The target was arsenate reductase from Flavobacteriales.

Target sequence: MHYNQNELVLLYNSERAKDRKTLAYALTVTSKINRQDLNAVRLSDTMLVMMLDRLGMDCKSLLNKADPYYQTYIRGKEMEPGDWYSVVKHRPSLLRAPVALYRGKAIVCETPTDVYKIAGNPVVI

Starting binder sequence: SFNVKEKIRKVRNYLRKEYPDMADSAFDDLMDKVSDVIREFVKNYDPKDEVALKAPLVVVEDKGKKVYLNVAAFVNEKGELAVALKAEDQ

The predicted pose of the binder on its target:
């Protein structure tokens, strides 16, 4: 996965309306979007470590607990940090999404307009 | 239905203030392109589409220099036509 500081990187789950709406809102502020569908992306340990550091989160905290896979296979388990990275690399769609990365910062977008917190607000008329 | 003419008028008034020194021909070209974005969005709008939005990058030339504007037309949470505008660095 390529990372460019002049682009907004949006990790999103294309199967979720909230995530697609967040991408749509991101397009209102910049055309320079590196959109990464979590159902197709390949994440490296380096990218995960950098992302978690900028978010101020541990890997388990970034998992979507509402995901059926999490509820069936992850809930209640404790793992070494490297084991969590392996889980995420094999199943990136397990991540809480969307995650926006821009100019050395990262946020988890709880609502679609949260992308404005990292990318700036357009003028809306 | 949406009051497209009024929305275009408000957008025009805003953009004239943002680009007060833009040549009249370039400004008319900008407004033609912005108006087309808004009209095409309204023409194709499906209220069942939760993510309905049209957000091209509009480019015009003014005095030999390019001006880049992100223009997005969408329907806001109140069900009103909205236009989002943000200048873009090259």
């Amino acid at each position: 996965m390529h990372y460019n500081q002049n682009e907004l990187v949006l990790l999103y789950n294309s199967e979720r309306a909230k995530d697609r709406k967040t991408l749509a809102y991101a397009l209102t502020v910049t055309s320079k979007i590196n959109r990464q569908d979590l159902n197709a992306v390949r994440l490296s340990d380096t990218m995960l470590v950098m992302m978690l550091d900028r978010l101020g989160m541990d890997c388990k905290s970034l998992l979507n607990k509402a995901d059926p896979y999490y509820q069936t296979y992850i809930r209640g388990k404790e793992m070494e940090p490297g084991d969590w990275y392996s889980v995420v690399k094999h199943r990136p769609s397990l991540l809480r999404a969307p995650v926006a990365l821009y100019r050395g910062k990262a946020i988890v977008c709880e609502t679609p307009t949260d992308v404005y917190k990292i990318a700036g607000n357009p003028v809306v008329i | 239905s949406f009051n497209v003419k009024e929305k275009i008028r408000k957008v025009r008034n805003y953009l004239r203030k943002e680009y007060p020194d833009m040549a009249d021909s370039a400004f008319d070209d900008l407004m033609d392109k912005v108006s087309d974005v808004i009209r095409e969005f309204v023409k194709n709008y499906d209220p069942k589409d939760e993510v309905a939005l049209k957000a091209p990058l509009v480019v015009v030339e003014d005095k030999g220099k390019k001006v880049y504007l992100n223009v997005a037309a969408f329907v806001n949470e109140k069900g009103e036509l909205a236009v989002a505008l943000k200048a873009e660095d090259q």

All structures and binding outcomes described here were computed rather than measured.

The first variant was K10M/L85V. Binder K10, in helix 1, grazed target I125, while binder L85, in strand 3, formed a backbone hydrogen bond with target V123. Put simply, the variant was predicted to bind about as tightly as the starting design, which remained the baseline. M10 rested against I125, and V85 kept the hydrogen bond, which needs no particular side chain.

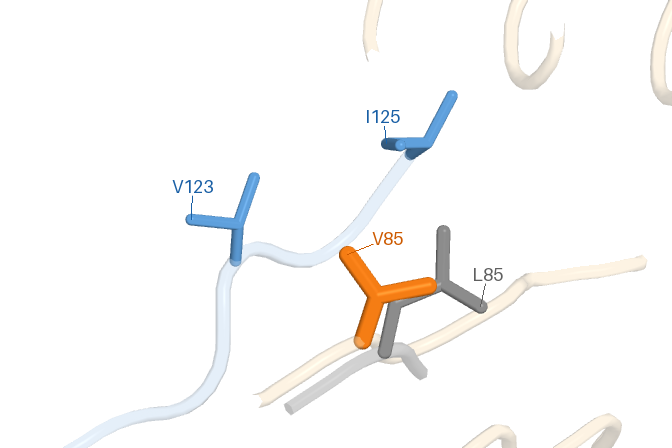
Binder swap L85V is shown near target V123 and I125, with the old side chain gray, the new one orange and target residues blue. Dashes in these pictures mark polar contacts in a single prediction; the text counts only contacts that most of the models share.

In D29E/L53I/N70H, binder D29 had no lasting contact, L53 in strand 1 lay against target A24, and N70 in strand 2 met target T30. Placed in the baseline, these swaps seemed unfavorable to predicted binding. I53 added target Y25 and H70 added T28 and V29, while binder L57 and E88 lost contacts with target S31. This exchange did not clearly explain the decline.

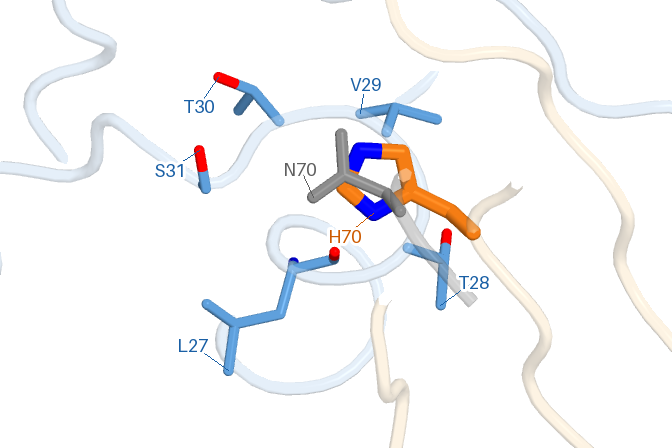
Binder swap N70H is shown with target L27 through S31.

V51I/K86Q/E88V changed binder V51, which touched target R20 and K21; K86, which lay along target V29 and P122; and E88, which hydrogen-bonded to target S31. The swaps rendered the binder far less sticky in the prediction, and no reliable complex emerged. Shortening the lysine and removing the glutamate's hydrogen-bonding group were both plausible causes.

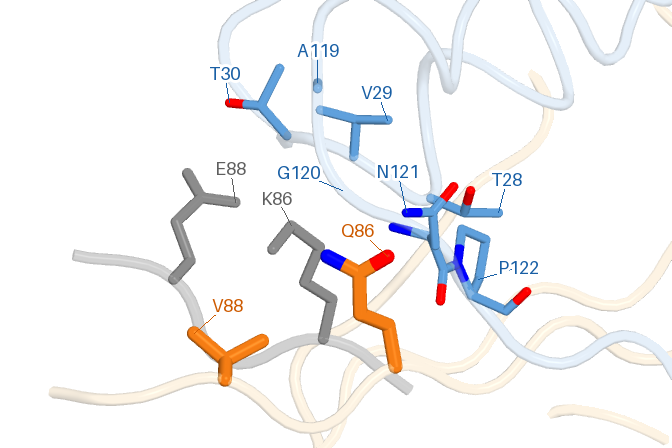
Binder swaps K86Q and E88V are shown with target T28 through T30 and A119 through P122.

D29E/E40S/V51A combined two helix 2 positions that lacked stable contacts with the binder's loop valine beside target R20 and K21. This variant was predicted to be less able to bind. A51 only brushed target A17 and R20, and binder N70 left target T30, although binder F74 gained Y25 and V124. Alanine may have been too small to cover the nonpolar stems of the arginine and lysine.

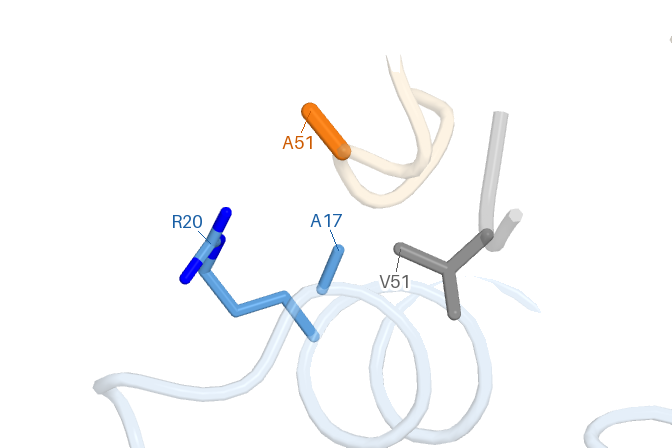
Binder swap V51A is shown near target A17 and R20, with the old binder laid onto the new pose.

E50Q/D89W/Q90Y altered binder loop residues with only glancing contacts, E50 to target A17 and K21, and D89 and Q90 to target K32. The modeled complex suggested looser binding. Neither aromatic ring found a substantial contact, and Q50 merely skimmed A17. Removing two negative charges near target lysines may have weakened electrostatic attraction.

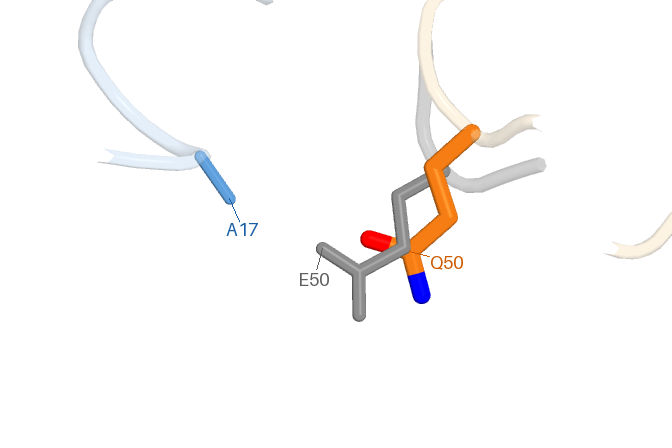
Binder swap E50Q is shown beside target A17.

Next came K10R/A52G/K54L. Binder K10 lay at the edge of target I125, and A52 and K54 in strand 1 had no persistent partners. Binding held steady in the model, and the baseline was kept. R10 settled against I125, while G52 and L54 stayed unengaged. As with methionine, closer contact from position 10 brought no evident benefit.

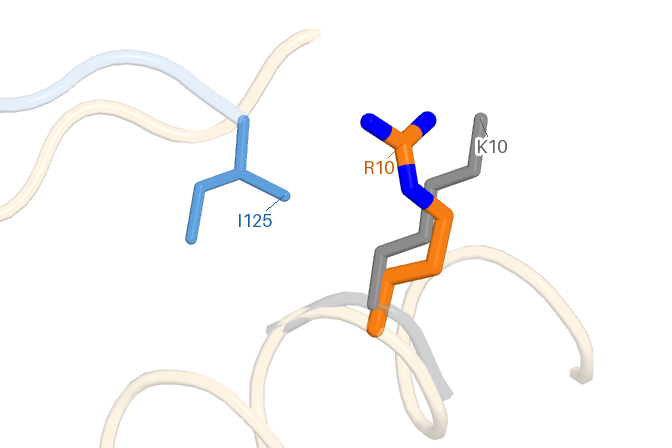
Binder swap K10R is shown beside target I125.

In V11S/E50V/L57F, binder V11 rested on target I125, E50 grazed A17 and K21, and L57 met S31. The swaps were predicted to make the binder stick less tightly. S11 barely reached I125, F57 stayed against S31, and binder V51 lost target K21. Reduced nonpolar cover for I125 and another loss of the charge at position 50 could each have contributed.

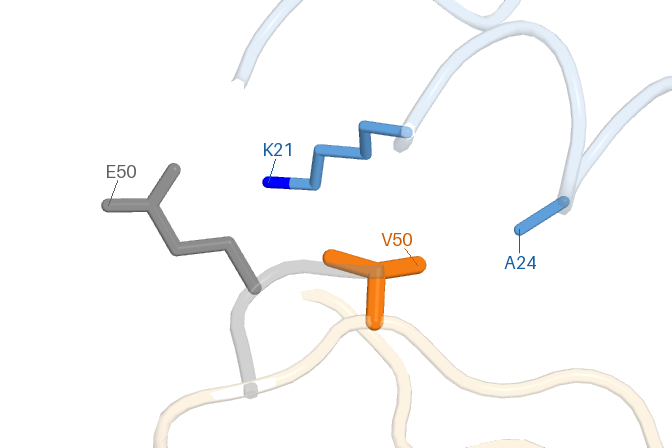
Binder swap E50V is shown near target K21 and A24, with the old binder laid onto the new pose.

L53H/L57R/A82D replaced the binder leucines against target A24 and S31, along with a strand 3 alanine that lightly touched target V124 and I125. The combination appeared strongly unfavorable to computed binding. H53 only brushed target L27, R57 had no lasting partner, and D82 pressed against V124. Polar and charged groups probably suited these largely nonpolar surfaces poorly.

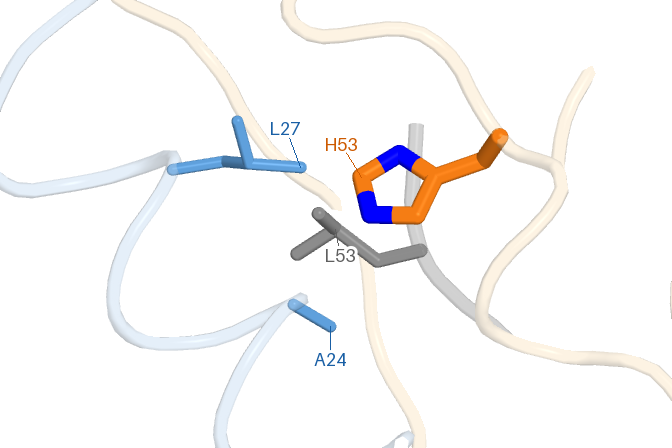
Binder swap L53H is shown near target A24 and L27, with the old binder laid onto the new pose.

P56S/L57S/N70H involved binder P56, which had no regular contact, L57 against target S31, and N70 against target T30. The swaps made the modeled binder stickier, and this variant became the baseline. H70 hydrogen-bonded to the backbone of target L27 and lay along V29, T30 and S31. Binder F74 gained target T28 and V124, and binder E77 hydrogen-bonded to target Y25. N70H had earlier appeared in a poorer variant, so context seemed to matter: the smaller S57 may have made room, or removing proline may have relaxed strand 1.

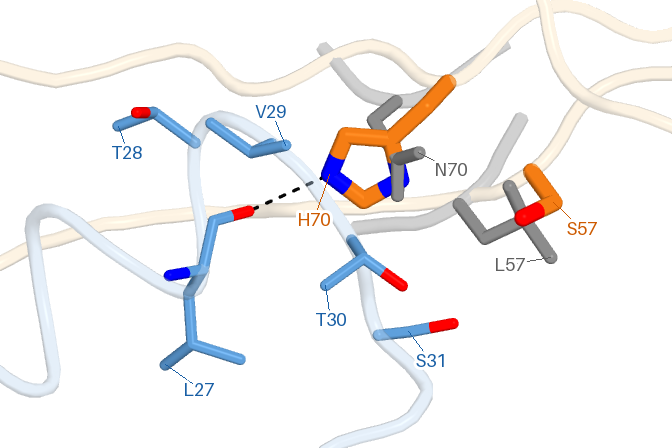
Binder swaps N70H and L57S are shown with target L27 through S31.

K5A/L53I changed binder K5, which lacked a target partner, and L53, which now rested on target L27. The variant was predicted to be better able to bind and was carried forward as the baseline. I53 reached both L27 and T28, binder H70 gained a hydrogen bond to the target T30 backbone, and binder E77 formed a salt bridge with target K21. Isoleucine favors strands and may have fitted the adjusted interface better, though K5A could also have helped.

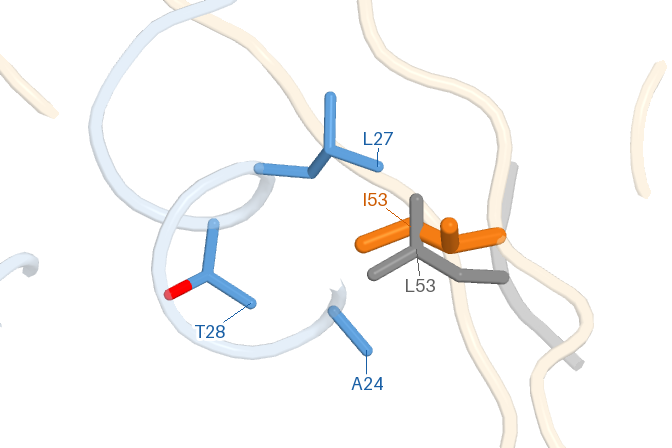
Binder swap L53I is shown with target A24, L27 and T28.

In S57F/F74I/K86Q, binder S57 skimmed target S31, F74 bridged T28 and V124, and K86 ran along V29 and G120 through P122. The model suggested much looser binding. The binder moved on the target: F57 found no stable partner, I74 lost V124 while contacting A24, Y25 and T28, and Q86 retained only P122. The shorter residues at 74 and 86 apparently could no longer span the target's helix and C-terminal segment.

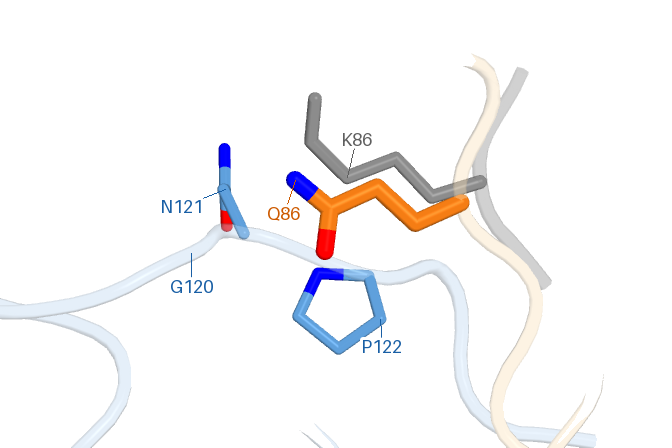
Binder swap K86Q is shown near target G120, N121 and P122, with the old binder laid onto the new pose.

F74Q/L85V altered the binder ring between target T28 and V124 and the residue whose backbone paired with target V123. Predicted binding dropped sharply. Q74 only grazed target Y25, and the salt bridge from binder E77 to target K21 disappeared, while V85 kept its backbone bond. Because L85V had been tolerated earlier, losing the phenylalanine was the likelier cause.

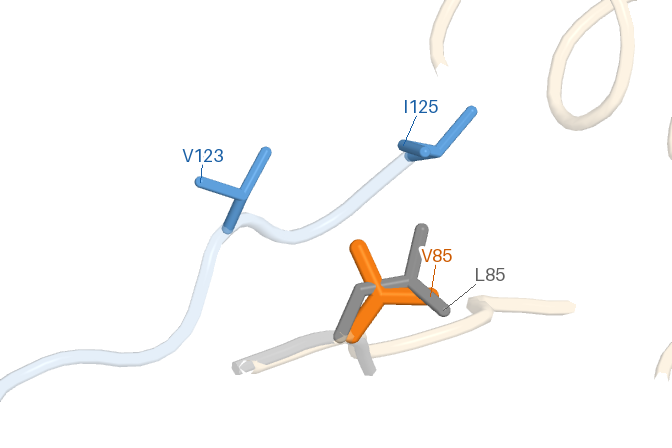
Binder swap L85V is shown with target V123 and I125.

D29E/H70N paired a binder position without lasting contacts with the histidine that hydrogen-bonded to the backbone of target L27 and T30. The variant was expected to stick about as well as before, leaving the baseline unchanged. N70 hydrogen-bonded to the backbone of L27, V29 and S31. Either polar side chain could apparently serve here, suggesting that the earlier gain had owed something to the serines at binder positions 56 and 57.

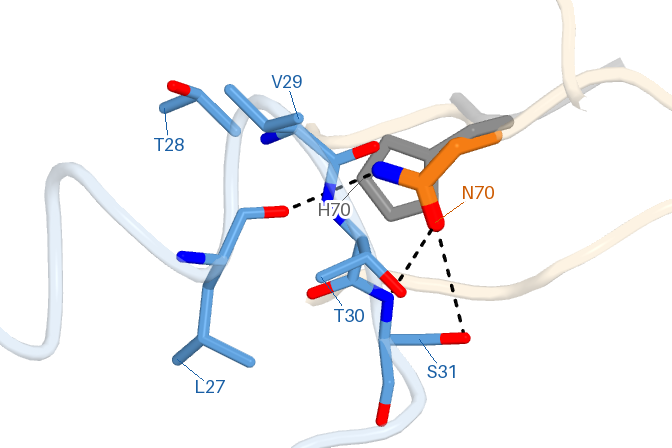
Binder swap H70N is shown with target L27 through S31.

In K10I/A82W/A87P, binder K10 lightly touched target I125, A82 lightly touched V124 and I125, and A87 had no consistent contact. The swaps proved favorable to modeled binding and gave a new baseline. I10 lay against I125, W82 covered both V124 and I125, and P87 remained unengaged. Since other contacts from position 10 had brought no evident gain, the broad tryptophan ring was the likeliest contributor, although it was never tested alone.

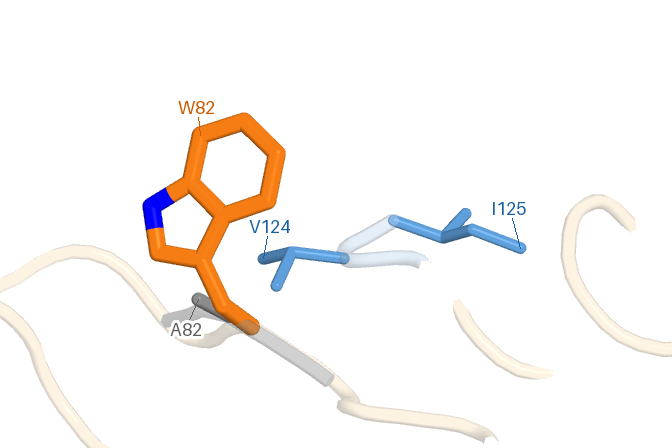
Binder swap A82W is shown with target V124 and I125.

S57Q/V83M changed binder S57, at the edge of target S31, and V83, whose backbone hydrogen-bonded to that of target I125. The binder came out about equally sticky in the prediction, so the baseline stood. Q57 brushed target S31 and K32, and M83 preserved the bond, consistent with a role played mainly by the backbone.

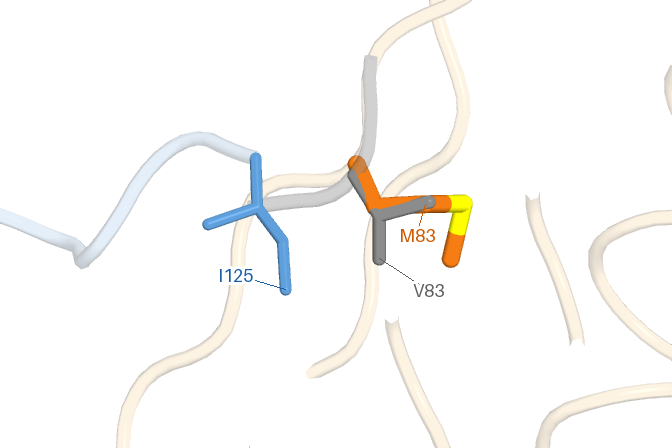
Binder swap V83M is shown beside target I125.

A72V/L85M altered binder A72, in strand 2 just touching target L27 and T28, and L85, paired with target V123. This variant was predicted to be far less able to bind, and it yielded no trustworthy complex. Valine may have crowded the target helix, but an effect of the methionine could not be excluded.

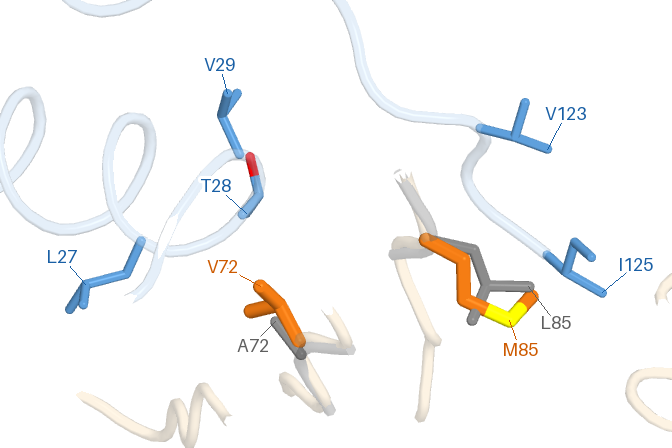
Binder swaps L85M and A72V are shown near target L27 through V29, V123 and I125, with the variant laid onto the earlier design's pose.

In K7R/K86R/E88A, binder K7 lay against target I125 and hydrogen-bonded to its backbone, K86 followed V29 and G120 through P122, and E88 grazed K32. The modeled complex pointed to much looser binding. R7 lost the hydrogen bond, and A88 had no lasting contact. R86 hydrogen-bonded to the target A119 backbone but gave up N121 and P122. Arginine kept the charge at both sites, so side-chain shape may have mattered, as may the lost glutamate.

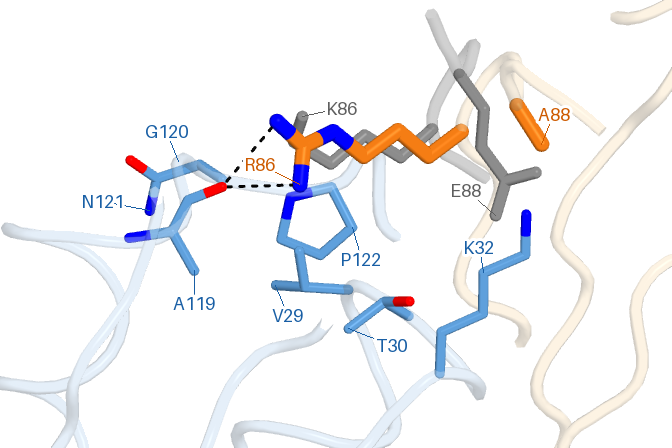
Binder swaps K86R and E88A are shown with target V29, T30, K32 and A119 through P122.

The best design overall carried K5A/K10I/L53I/P56S/L57S/N70H/A82W/A87P. It had a confidently modeled interface and was predicted to bind far better than the starting design.

Final binder sequence: SFNVAEKIRIVRNYLRKEYPDMADSAFDDLMDKVSDVIREFVKNYDPKDEVAIKASSVVVEDKGKKVYLHVAAFVNEKGELWVALKPEDQ

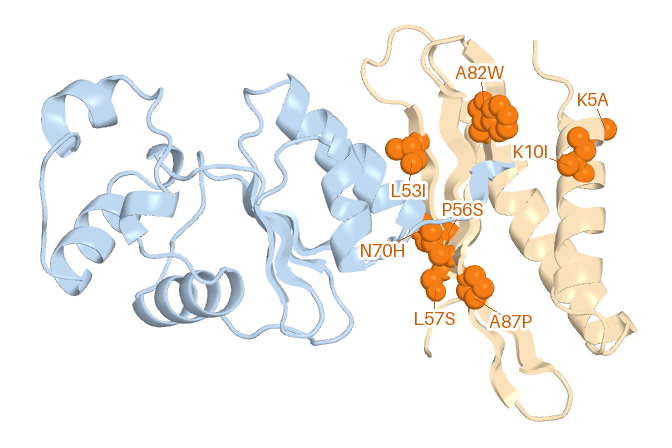
The whole final complex is shown with the target pale blue, the binder pale orange and side chains that differ from the start as orange spheres.

The predictions favored a binder that paired with the target's C-terminal strand while also holding the helix around L27 and T28. Binder positions 83 and 85 supplied backbone bonds to target I125 and V123. Nonpolar cover for that strand came from binder I10, V11, Y14 and W82, with K7 bonding to its end. Binder F74 and K86 bridged the two target segments, and every variant that replaced either fared much worse in the model, though always alongside other swaps.

Along the target helix and the following loop, the predictions favored isoleucine at binder position 53, alanine at 72, histidine or asparagine at 70, and serine or glutamine at 57. Acidic binder residues E50, E77 and D89 completed the rim through salt bridges with target R20, K21 and R103. The changes to avoid, as far as combined swaps could show, were removing those charges, placing polar groups against the nonpolar patches, putting phenylalanine or arginine at 57, and enlarging the residue at 72.